The target is the RNA 2',3'-cyclic phosphodiesterase of Calditerrivibrio nitroreducens, possibly a single domain of it, and the binder is a 125-residue nanobody.

Target sequence: MRSFIALDLKEDNKKSILNYVSGFRGILVGKFIPESQLHSTLFFFEDFKGNLNDLKAFFKEVAFSPFDLEITGFDYFSFKDNPTILFLKYKTQRLYDYYKHLKDFLDRYKISYDKKPFKEHITVCRIKKVDDLDLFRRRILSANETFFPVTITVPSISFYRSKLMSSGPVYEKLFSLGGV

Starting nanobody: QVQLVESGGGSVQAGGSLRLSCAASGKFLKPISMGWFRQAPGKEREGVAALIPGVTNPYYADSVKGRFTVSLDNAKNTVYLQMNSLKPEDTALYYCAAQFLVLDSSGRAVLEGYWGQGTQVTVSA

In silico complex, binder last:
């Protein structure tokens, strides 16, 4: 089962994200993440092989309190010097305790996940092409120089199934930390 | 394509008030954010307060919450910073900063950041 564990973002905060992202539509080709799918991934599973009942029981036992992220600017990931992901970076104090609890469970139960180093990010565009890389880099720097922090609430951390549809992936929330 | 002009700085004793103004002029599609940064001598520039469309509440730095109020006059494209209960620690060069959606030379809509020249605020003990 294709799936992931992610930070959910409060709905009214998602619109502010899309306003910032609008300034990149003219300088890259890619798939911009729709409002309903904005999130911050903690763990990704190409094929989840764990026991869902065990994971759900663990999720129910972890006490969860909503917390804030501070969005601080734009950045991007590359593959072989080509940008592939445009994202918003953020800071938070509360995430690492949850991340560690989740990681410890996954490792103890030998559940395989994508082993890329964790980085706090909200993907806003999956980039297919950037025609002018120097322009793209300059826009990132310019946007960051004048970026005012945006506080976004994380109301839940959830396990999602990703289903492939003819129109693209559709996400189904299965359960959340604290049993909701 | 956009110019930002600050005004309203000056000197005041601790506990006093000042109102900063920043007028935006030039060619743009729409504002994305407008607000204020400050920089004290020997310190890094820090964000102070901003209005960000689509965000329910303005941004305020923790050090100014409850004392400063940011507001916008859409008709004049002017952002204001009302600074009350000023402290010597508020002494800094205050910069208006904004991000606009603009057309570049190729006709593409892009996000651009702009800075004013700065206005000095000095708060004496």
């Amino acid at each position: 089962m294709r799936s992931f564990i992610a930070l959910d973002l409060k709905e009214d905060n998602k619109k502010s994200i899309l306003n910032y992202v609008s300034g990149f539509r003219g300088i890259l080709v890619g798939k911009f993440i729709p409002e309903s799918q904005l999130h911050s991934t903690l763990f990704f599973f190409e094929d989840f092989k764990g026991n869902l009942n065990d994971l759900k029981a663990f999720f129910k036992e972890v006490a969860f309190s909503p917390f804030d992220l501070e969005i601080t600017g734009f950045d991007y990931f590359s593959f072989k010097d080509n940008p592939t992901i445009l994202f918003l970076k953020y800071k938070t104090q509360r995430l690492y305790d949850y991340y560690k609890h989740l990681k410890d469970f996954l490792d103890r139960y030998k559940i395989s996940y994508d082993k890329k180093p964790f980085k706090e990010h909200i993907t806003v565009c999956r980039i297919k092409k950037v025609d002018d890389l120097d322009l793209f880099r300059r826009r990132i720097l310019s946007a960051n120089e004048t970026f005012f922090p945006v506080t976004i609430t994380v109301p839940s951390i959830s396990f999602y199934r990703s289903k492939l549809m003819s129109s693209g992936p559709v996400y189904e929330k299965l359960f959340s930390l604290g049993g909701v | 394509q956009v110019q930002l002009v600050e005004s309203g700085g000056g000197s005041v004793q601790a506990g006093g008030s000042l109102r900063l103004s920043c007028a935006a002029s030039g060619k743009f599609l729409k504002p994305i954010s407008m607000g204020w940064f400050r920089q004290a001598p020997g310190k890094e520039r820090e964000g102070v307060a901003a209005l960000i469309p689509g965000v329910t509440n303005p941004y305020y730095a923790d050090s100014v919450k409850g004392r400063f109020t940011v507001s916008l006059d859409n008709a004049k494209n002017t952002v204001y910073l009302q600074m009350n209960s000023l402290k010597p620690e508020d002494t800094a060069l205050y910069y208006c900063a904004a991000q606009f959606l603009v057309l570049d030379s190729s006709g593409r809509a892009v996000l651009e950041g702009y800075w004013g020249q700065g206005t000095q605020v000095t708060v004496s003990a």

The site on the target includes a helical stretch carrying S16, N19, Y20 and G23, another carrying R139, S142, A143 and T146, and the loop and strand residues F148, P149 and V150. Numbering is sequential along each chain and follows no antibody scheme. All structures here are computed models, and the binding outcomes are predicted from them rather than measured. Each step alters the working design, the best nanobody so far.

## Step 1: position 55

Problem: What does V55->T do in the nanobody's CDR2?

Solution: Predicted binding is essentially unchanged. Valine packs against target S16, while the similarly shaped but more polar threonine only grazes it, and binder Q99 gains contact with target Y20. The valine packing seems dispensable, but V55 stays.

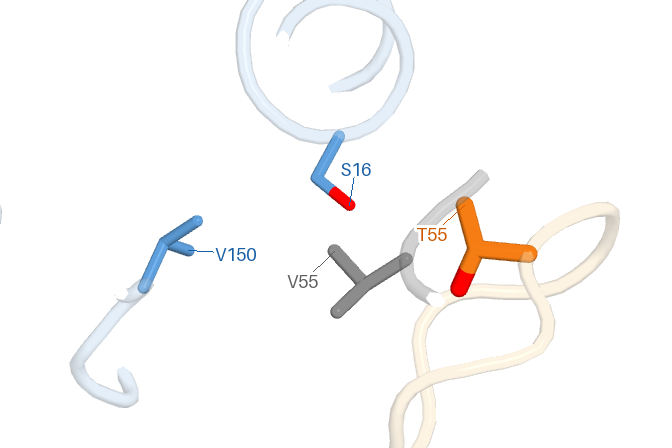
V55->T beside target S16 and V150, with the old side chain in gray, the new one in orange and the target in blue. Throughout, dashed lines are the polar contacts of just the one model drawn; the description keeps to bonds found in a majority of the models.

## Step 2: position 98

Problem: How does the nanobody fare with A98->F in CDR3?

Solution: The change is computed to be about neutral and is not kept. Alanine brushes target T146, and the larger ring finds no stable partner. Elsewhere, the backbone of binder G54 gains a hydrogen bond to target S16, while binder A97 leaves target F148 and binder Q99 loses its bond to the target's T146 backbone.

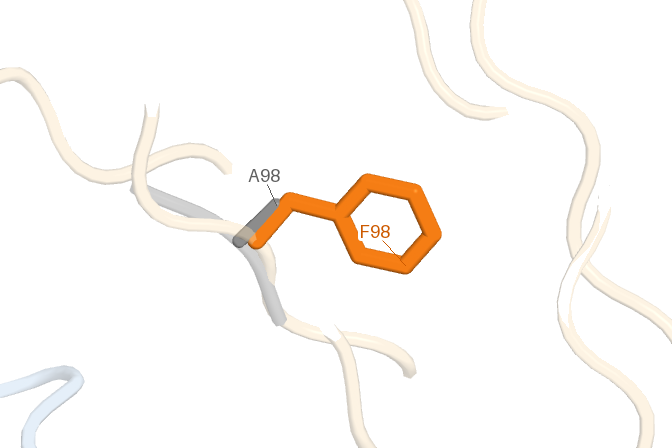
A98->F, with no target residue near enough to be drawn.

## Step 3: position 34

Problem: What follows from M34->N in CDR1?

Solution: Predicted binding stays about level, and M34 remains. Both methionine and the smaller, polar asparagine sit at the fringe of target F148. Binder Q99 again loses its hydrogen bond to the backbone of target T146, which suggests that this bond is worth little.

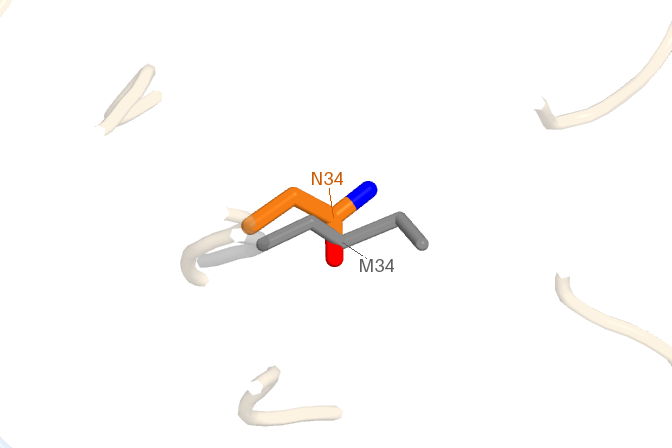
M34->N, with no target residue within drawing range.

## Step 4: position 54

Problem: What is the effect of G54->L in CDR2?

Solution: It is expected neither to help nor to hurt, so G54 stays. Glycine skims target D12, S16 and N19, whereas leucine packs against S16 and N19. These polar partners probably offer a hydrocarbon side chain little reward. Binder Q99 also loses its bond to the target's T146 backbone.

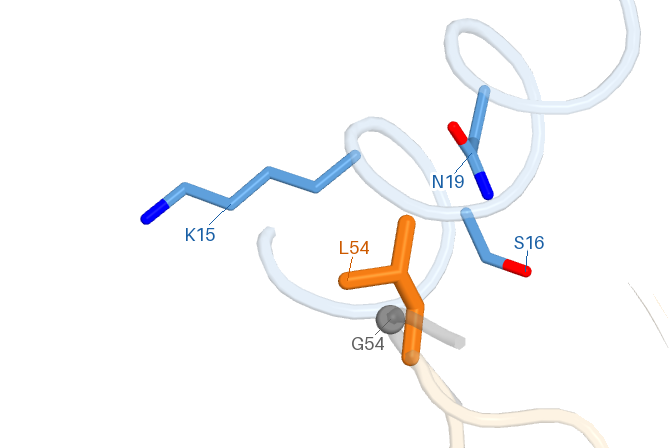
G54->L beside target K15, S16 and N19.

## Step 5: position 113

Problem: How does G113->H in CDR3 affect the design?

Solution: Predicted binding is much weaker, and the change is dropped. Glycine lies lightly against target S142 and T146. Histidine packs on both and hydrogen-bonds to target S142 and E145, and binder R108 gains a bond to the backbone of target G26. However, the backbone bond between binder L111 and target G23 disappears. The ring may force the loop out of a close fit, at a cost the new contacts cannot repay.

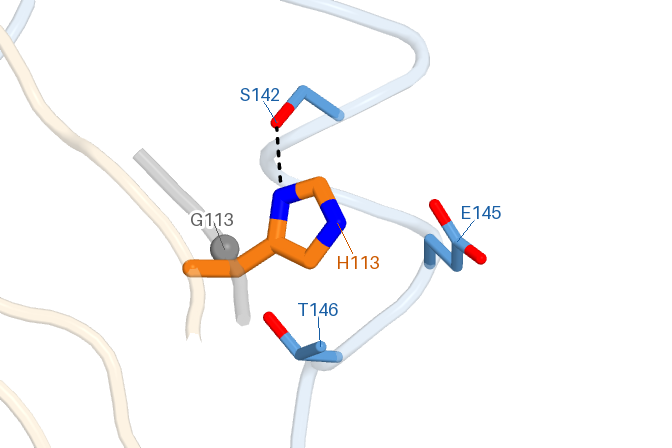
G113->H beside target S142, E145 and T146.

## Step 6: positions 30, 111 and 113

Problem: What happens when K30->F in CDR1 joins L111->W and G113->T in CDR3?

Solution: The set is computed to be strongly unfavorable and is discarded. Beforehand, binder K30 grazes target N19, binder L111 packs and bonds at target G23, and binder G113 lies near target S142 and T146. Afterward, the nanobody cannot be placed reliably. Crowding in CDR3 is plausible, but no single change can be blamed.

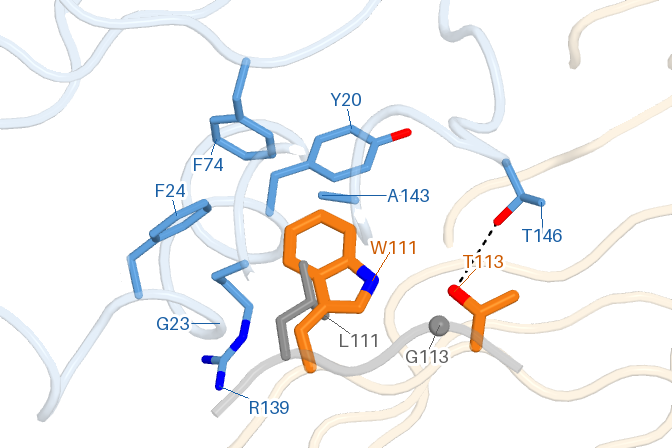
L111->W and G113->T among target Y20, G23, F24, F74, R139, A143 and T146.

## Step 7: positions 56, 99 and 108

Problem: What comes of T56->K in CDR2 with Q99->V and R108->Y in CDR3?

Solution: Together they are expected to hurt badly, and none is kept. In the working design, T56 brushes target D12, Q99 hydrogen-bonds to target A143 and T146, and R108 rests on target I27. Valine cannot make glutamine's side-chain bonds, but with no trustworthy model of the new complex, the cause stays open.

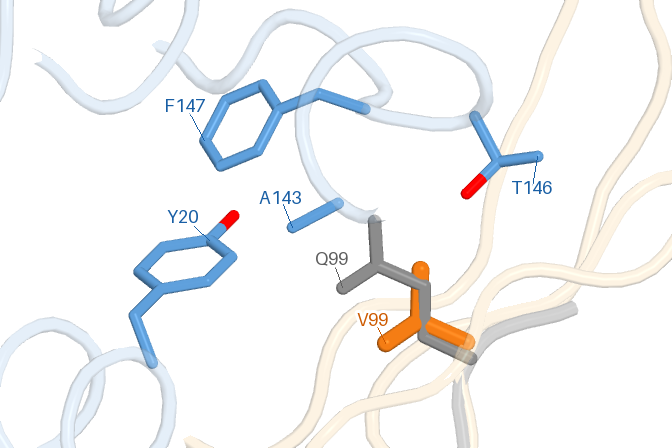
Q99->V beside target Y20, A143, T146 and F147.

## Step 8: position 99

Problem: What does Q99->L do on its own in CDR3?

Solution: Predicted binding is stronger, and L99 enters the working design. Glutamine's hydrogen bonds to target A143 and T146 give way to leucine packing against target Y20 and A143. Binder L111 loses its backbone bond to target G23 but gains packing on target F24 and F74. This patch appears to favor buried hydrocarbon over an amide, which must shed water to enter it.

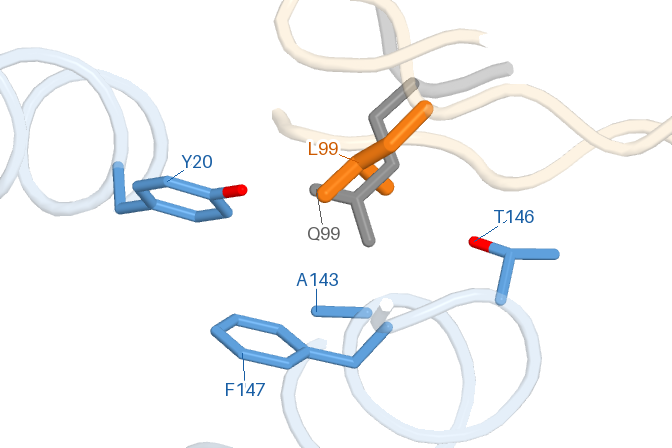
Q99->L beside target Y20, A143, T146 and F147.

## Step 9: position 30

Problem: How does K30->L in CDR1 turn out?

Solution: Predicted binding is reduced, so K30 stays. In the current working design, the lysine hydrogen-bonds to target N19. Leucine has no polar tip and hardly reaches that residue, so the lost bond is the likely cost.

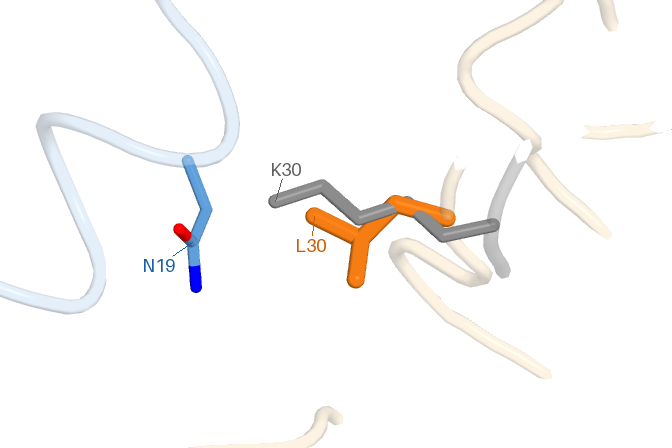
K30->L beside target N19.

## Step 10: positions 55, 106 and 114

Problem: What results from V55->Q in CDR2 with S106->R and Y114->F in CDR3?

Solution: The combination is computed to be favorable, and all three changes carry forward. Binder V55 now bonds to target S16 through its backbone, whereas glutamine offers its amide for a hydrogen bond. Binder position 106 has no lasting target contact before or after, and either ring at 114 only brushes target T146. Binder I32 gains packing on target N19. Glutamine is a plausible contributor, but its share is not isolated.

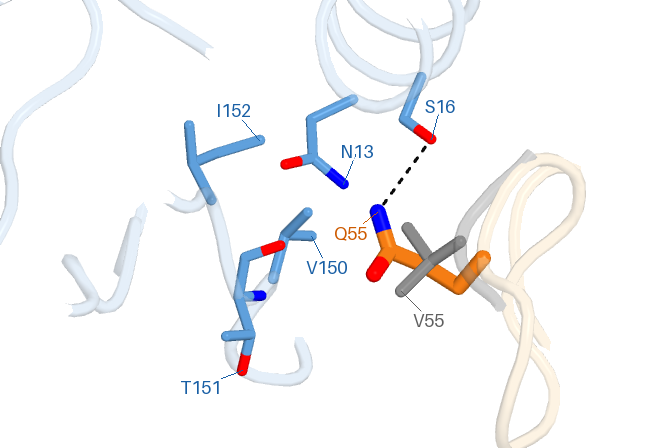
V55->Q beside target N13, S16, V150, T151 and I152.

## Step 11: positions 50, 55 and 110

Problem: How do A50->V and Q55->L in CDR2 fare with V110->I in CDR3?

Solution: Predicted binding is sharply reduced, and the set is dropped. Binder A50 starts out packed on target F148, binder Q55 bonded to target S16 and binder V110 packed on target R139. The variant has no dependable modeled position. It enlarges packed side chains and removes a polar one, and any of these could be responsible.

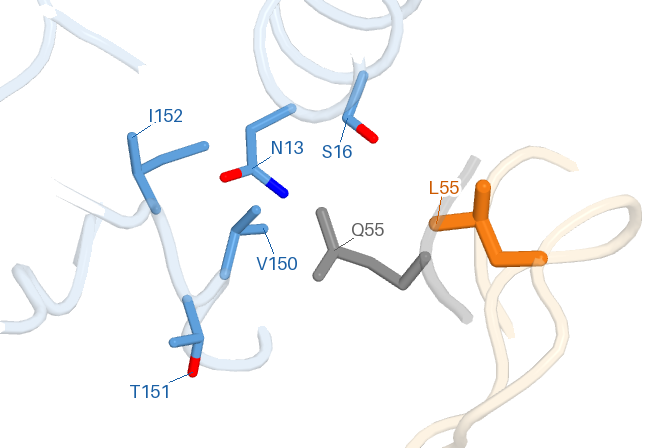
Q55->L, laid onto the earlier design's pose, beside target N13, S16, V150, T151 and I152.

## Step 12: position 53

Problem: What is the effect of P53->A in CDR2?

Solution: It is expected to help, and A53 joins the working design. Proline by now only skims target S16 and N19, while alanine makes a backbone hydrogen bond to N19. Removing proline's rigid ring may let the loop settle better against the helix.

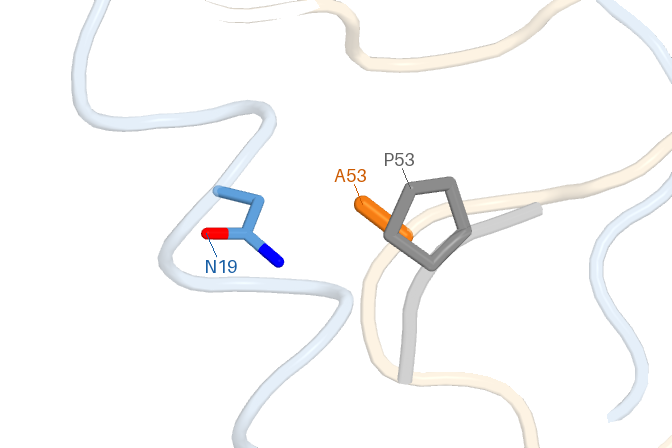
P53->A beside target N19.

## Step 13: position 112

Problem: What follows from E112->Q in CDR3?

Solution: Predicted binding is about the same, and E112 stays. Glutamate's salt bridge to target R139 becomes a hydrogen bond from neutral glutamine. A polar partner seems to be enough for this arginine.

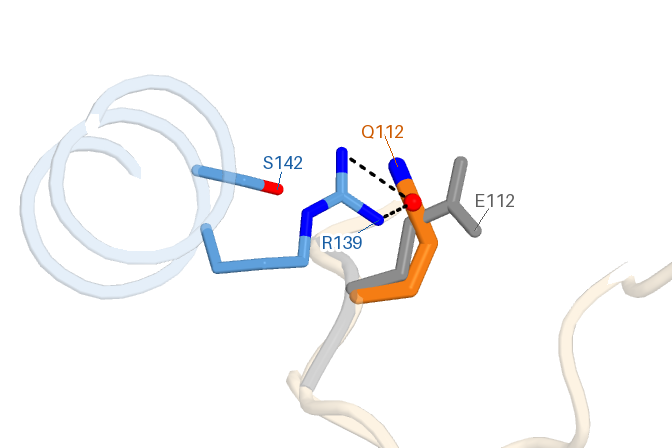
E112->Q beside target R139 and S142.

## Step 14: positions 52, 111 and 113

Problem: What happens with I52->E in CDR2 plus L111->Y and G113->S in CDR3?

Solution: Predicted binding is far weaker, and none is retained. In the working design, I52 packs on target Y20 and V150, L111 nestles among target Y20, G23, F24, F74 and A143, and the G113 backbone bonds to target S142. No convincing complex emerges for the variant. Burying a charge and crowding CDR3 are both possible causes.

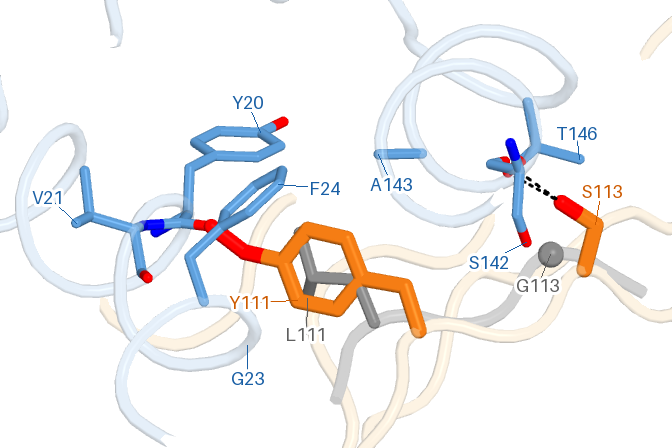
L111->Y and G113->S among target Y20, V21, G23, F24, S142, A143 and T146.

## Step 15: position 59

Problem: How does the design respond to Y59->F in CDR2?

Solution: Predicted binding is effectively unchanged, so Y59 remains. Both rings pack against target F148 and P149, suggesting that the aromatic surface does the work and the hydroxyl adds little.

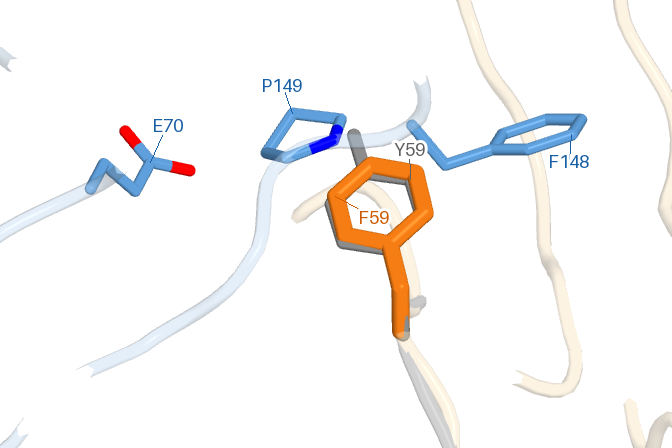
Y59->F beside target E70, F148 and P149.

## Step 16: positions 35, 111 and 114

Problem: What comes of G35->M in CDR1 with L111->T and F114->W in CDR3?

Solution: The trio is computed to be highly unfavorable and is set aside. Methionine packs on target F148, which glycine only brushes, and tryptophan stays as peripheral to target T146 as phenylalanine. Threonine trades leucine's broad packing for a hydrogen bond to the backbone of target G23. Binder A53 and L99 gain packing, but binder F37 loses target T146, and binder I52 and Q55 lose target V150. The lost leucine packing is a likely factor, though not an isolated one.

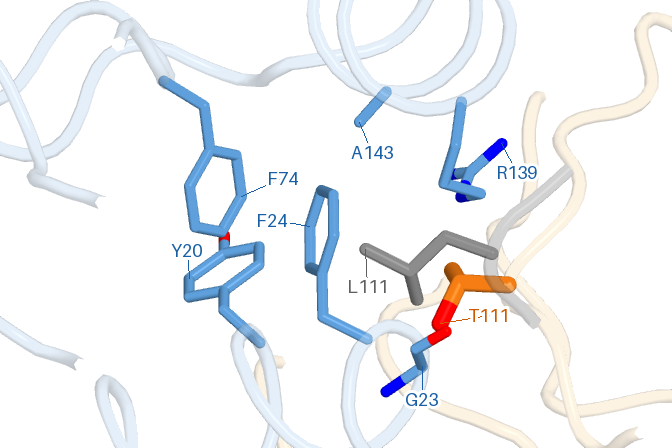
L111->T among target Y20, G23, F24, F74, R139 and A143.

## Step 17: position 99

Problem: What does L99->V do in CDR3?

Solution: It is expected to hurt, and L99 stays. Leucine reaches target Y20 and A143, while the shorter valine packs on target T146 instead. Binder I52 also loses contact with target Y20. Being nonpolar is apparently not enough here without leucine's reach.

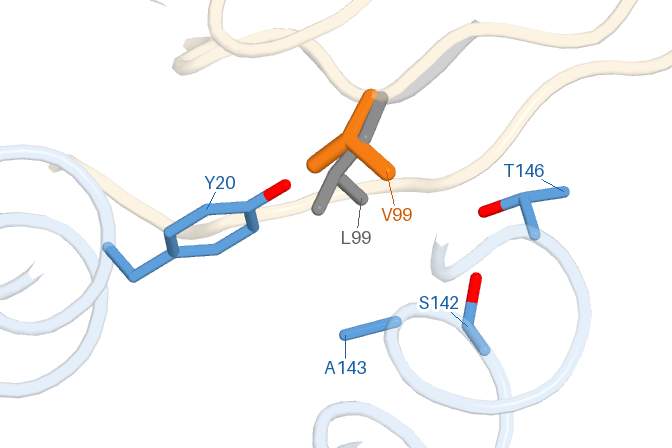
L99->V beside target Y20, S142, A143 and T146.

## Step 18: positions 35, 111 and 114

Problem: How does G35->R in CDR1 fare with L111->V and F114->G in CDR3?

Solution: Predicted binding is greatly reduced, and the changes are dropped. Binder G35 and F114 begin in light contact with target F148 and T146, respectively, and binder L111 sits against the patch around target F24. The variant yields no reliable arrangement. A bulky charge near target F148, a shorter side chain at 111 or a looser CDR3 could each contribute.

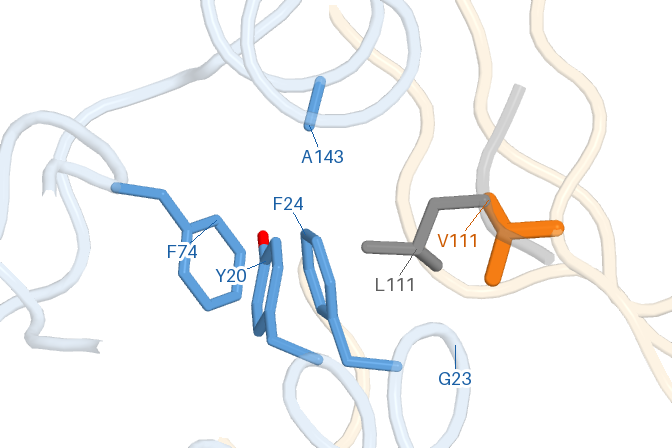
L111->V, laid onto the earlier design's pose, among target Y20, G23, F24, F74 and A143.

## What the target wants

The best design overall comes from step 12 and carries P53->A, V55->Q, Q99->L, S106->R and Y114->F. Its predicted binding is much stronger than the starting nanobody's, and its interface is modeled with confidence.

Final nanobody: QVQLVESGGGSVQAGGSLRLSCAASGKFLKPISMGWFRQAPGKEREGVAALIAGQTNPYYADSVKGRFTVSLDNAKNTVYLQMNSLKPEDTALYYCAALFLVLDSRGRAVLEGFWGQGTQVTVSA

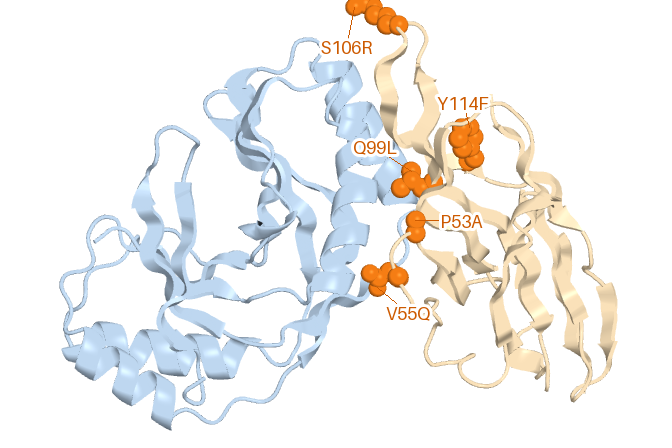
The whole final complex, with the target in pale blue, the binder in pale orange and the side chains that differ from the start as orange spheres.

The predictions favor a nonpolar center. Leucine at binder 99 reaches target Y20 and A143 and outperforms both glutamine and valine. Binder L111 covers the adjoining patch with target F24 and F74, and every variant replacing it fares much worse, though always alongside other changes. Binder I32 and I52 also pack on target Y20, while binder F37, A50, A97 and an aromatic ring at 59 surround target F148.

Around that center, the predictions favor polar contacts: binder K30 and the A53 backbone with target N19, glutamate or glutamine at binder 112 with target R139, and possibly binder Q55 with target S16. Glycine suits binder 113, where the backbone meets target S142. They argue against bulk at 113, a shorter side chain at 99 and loss of the polar tip at 30, and they give little reason to add large nonpolar groups at 54 or 98.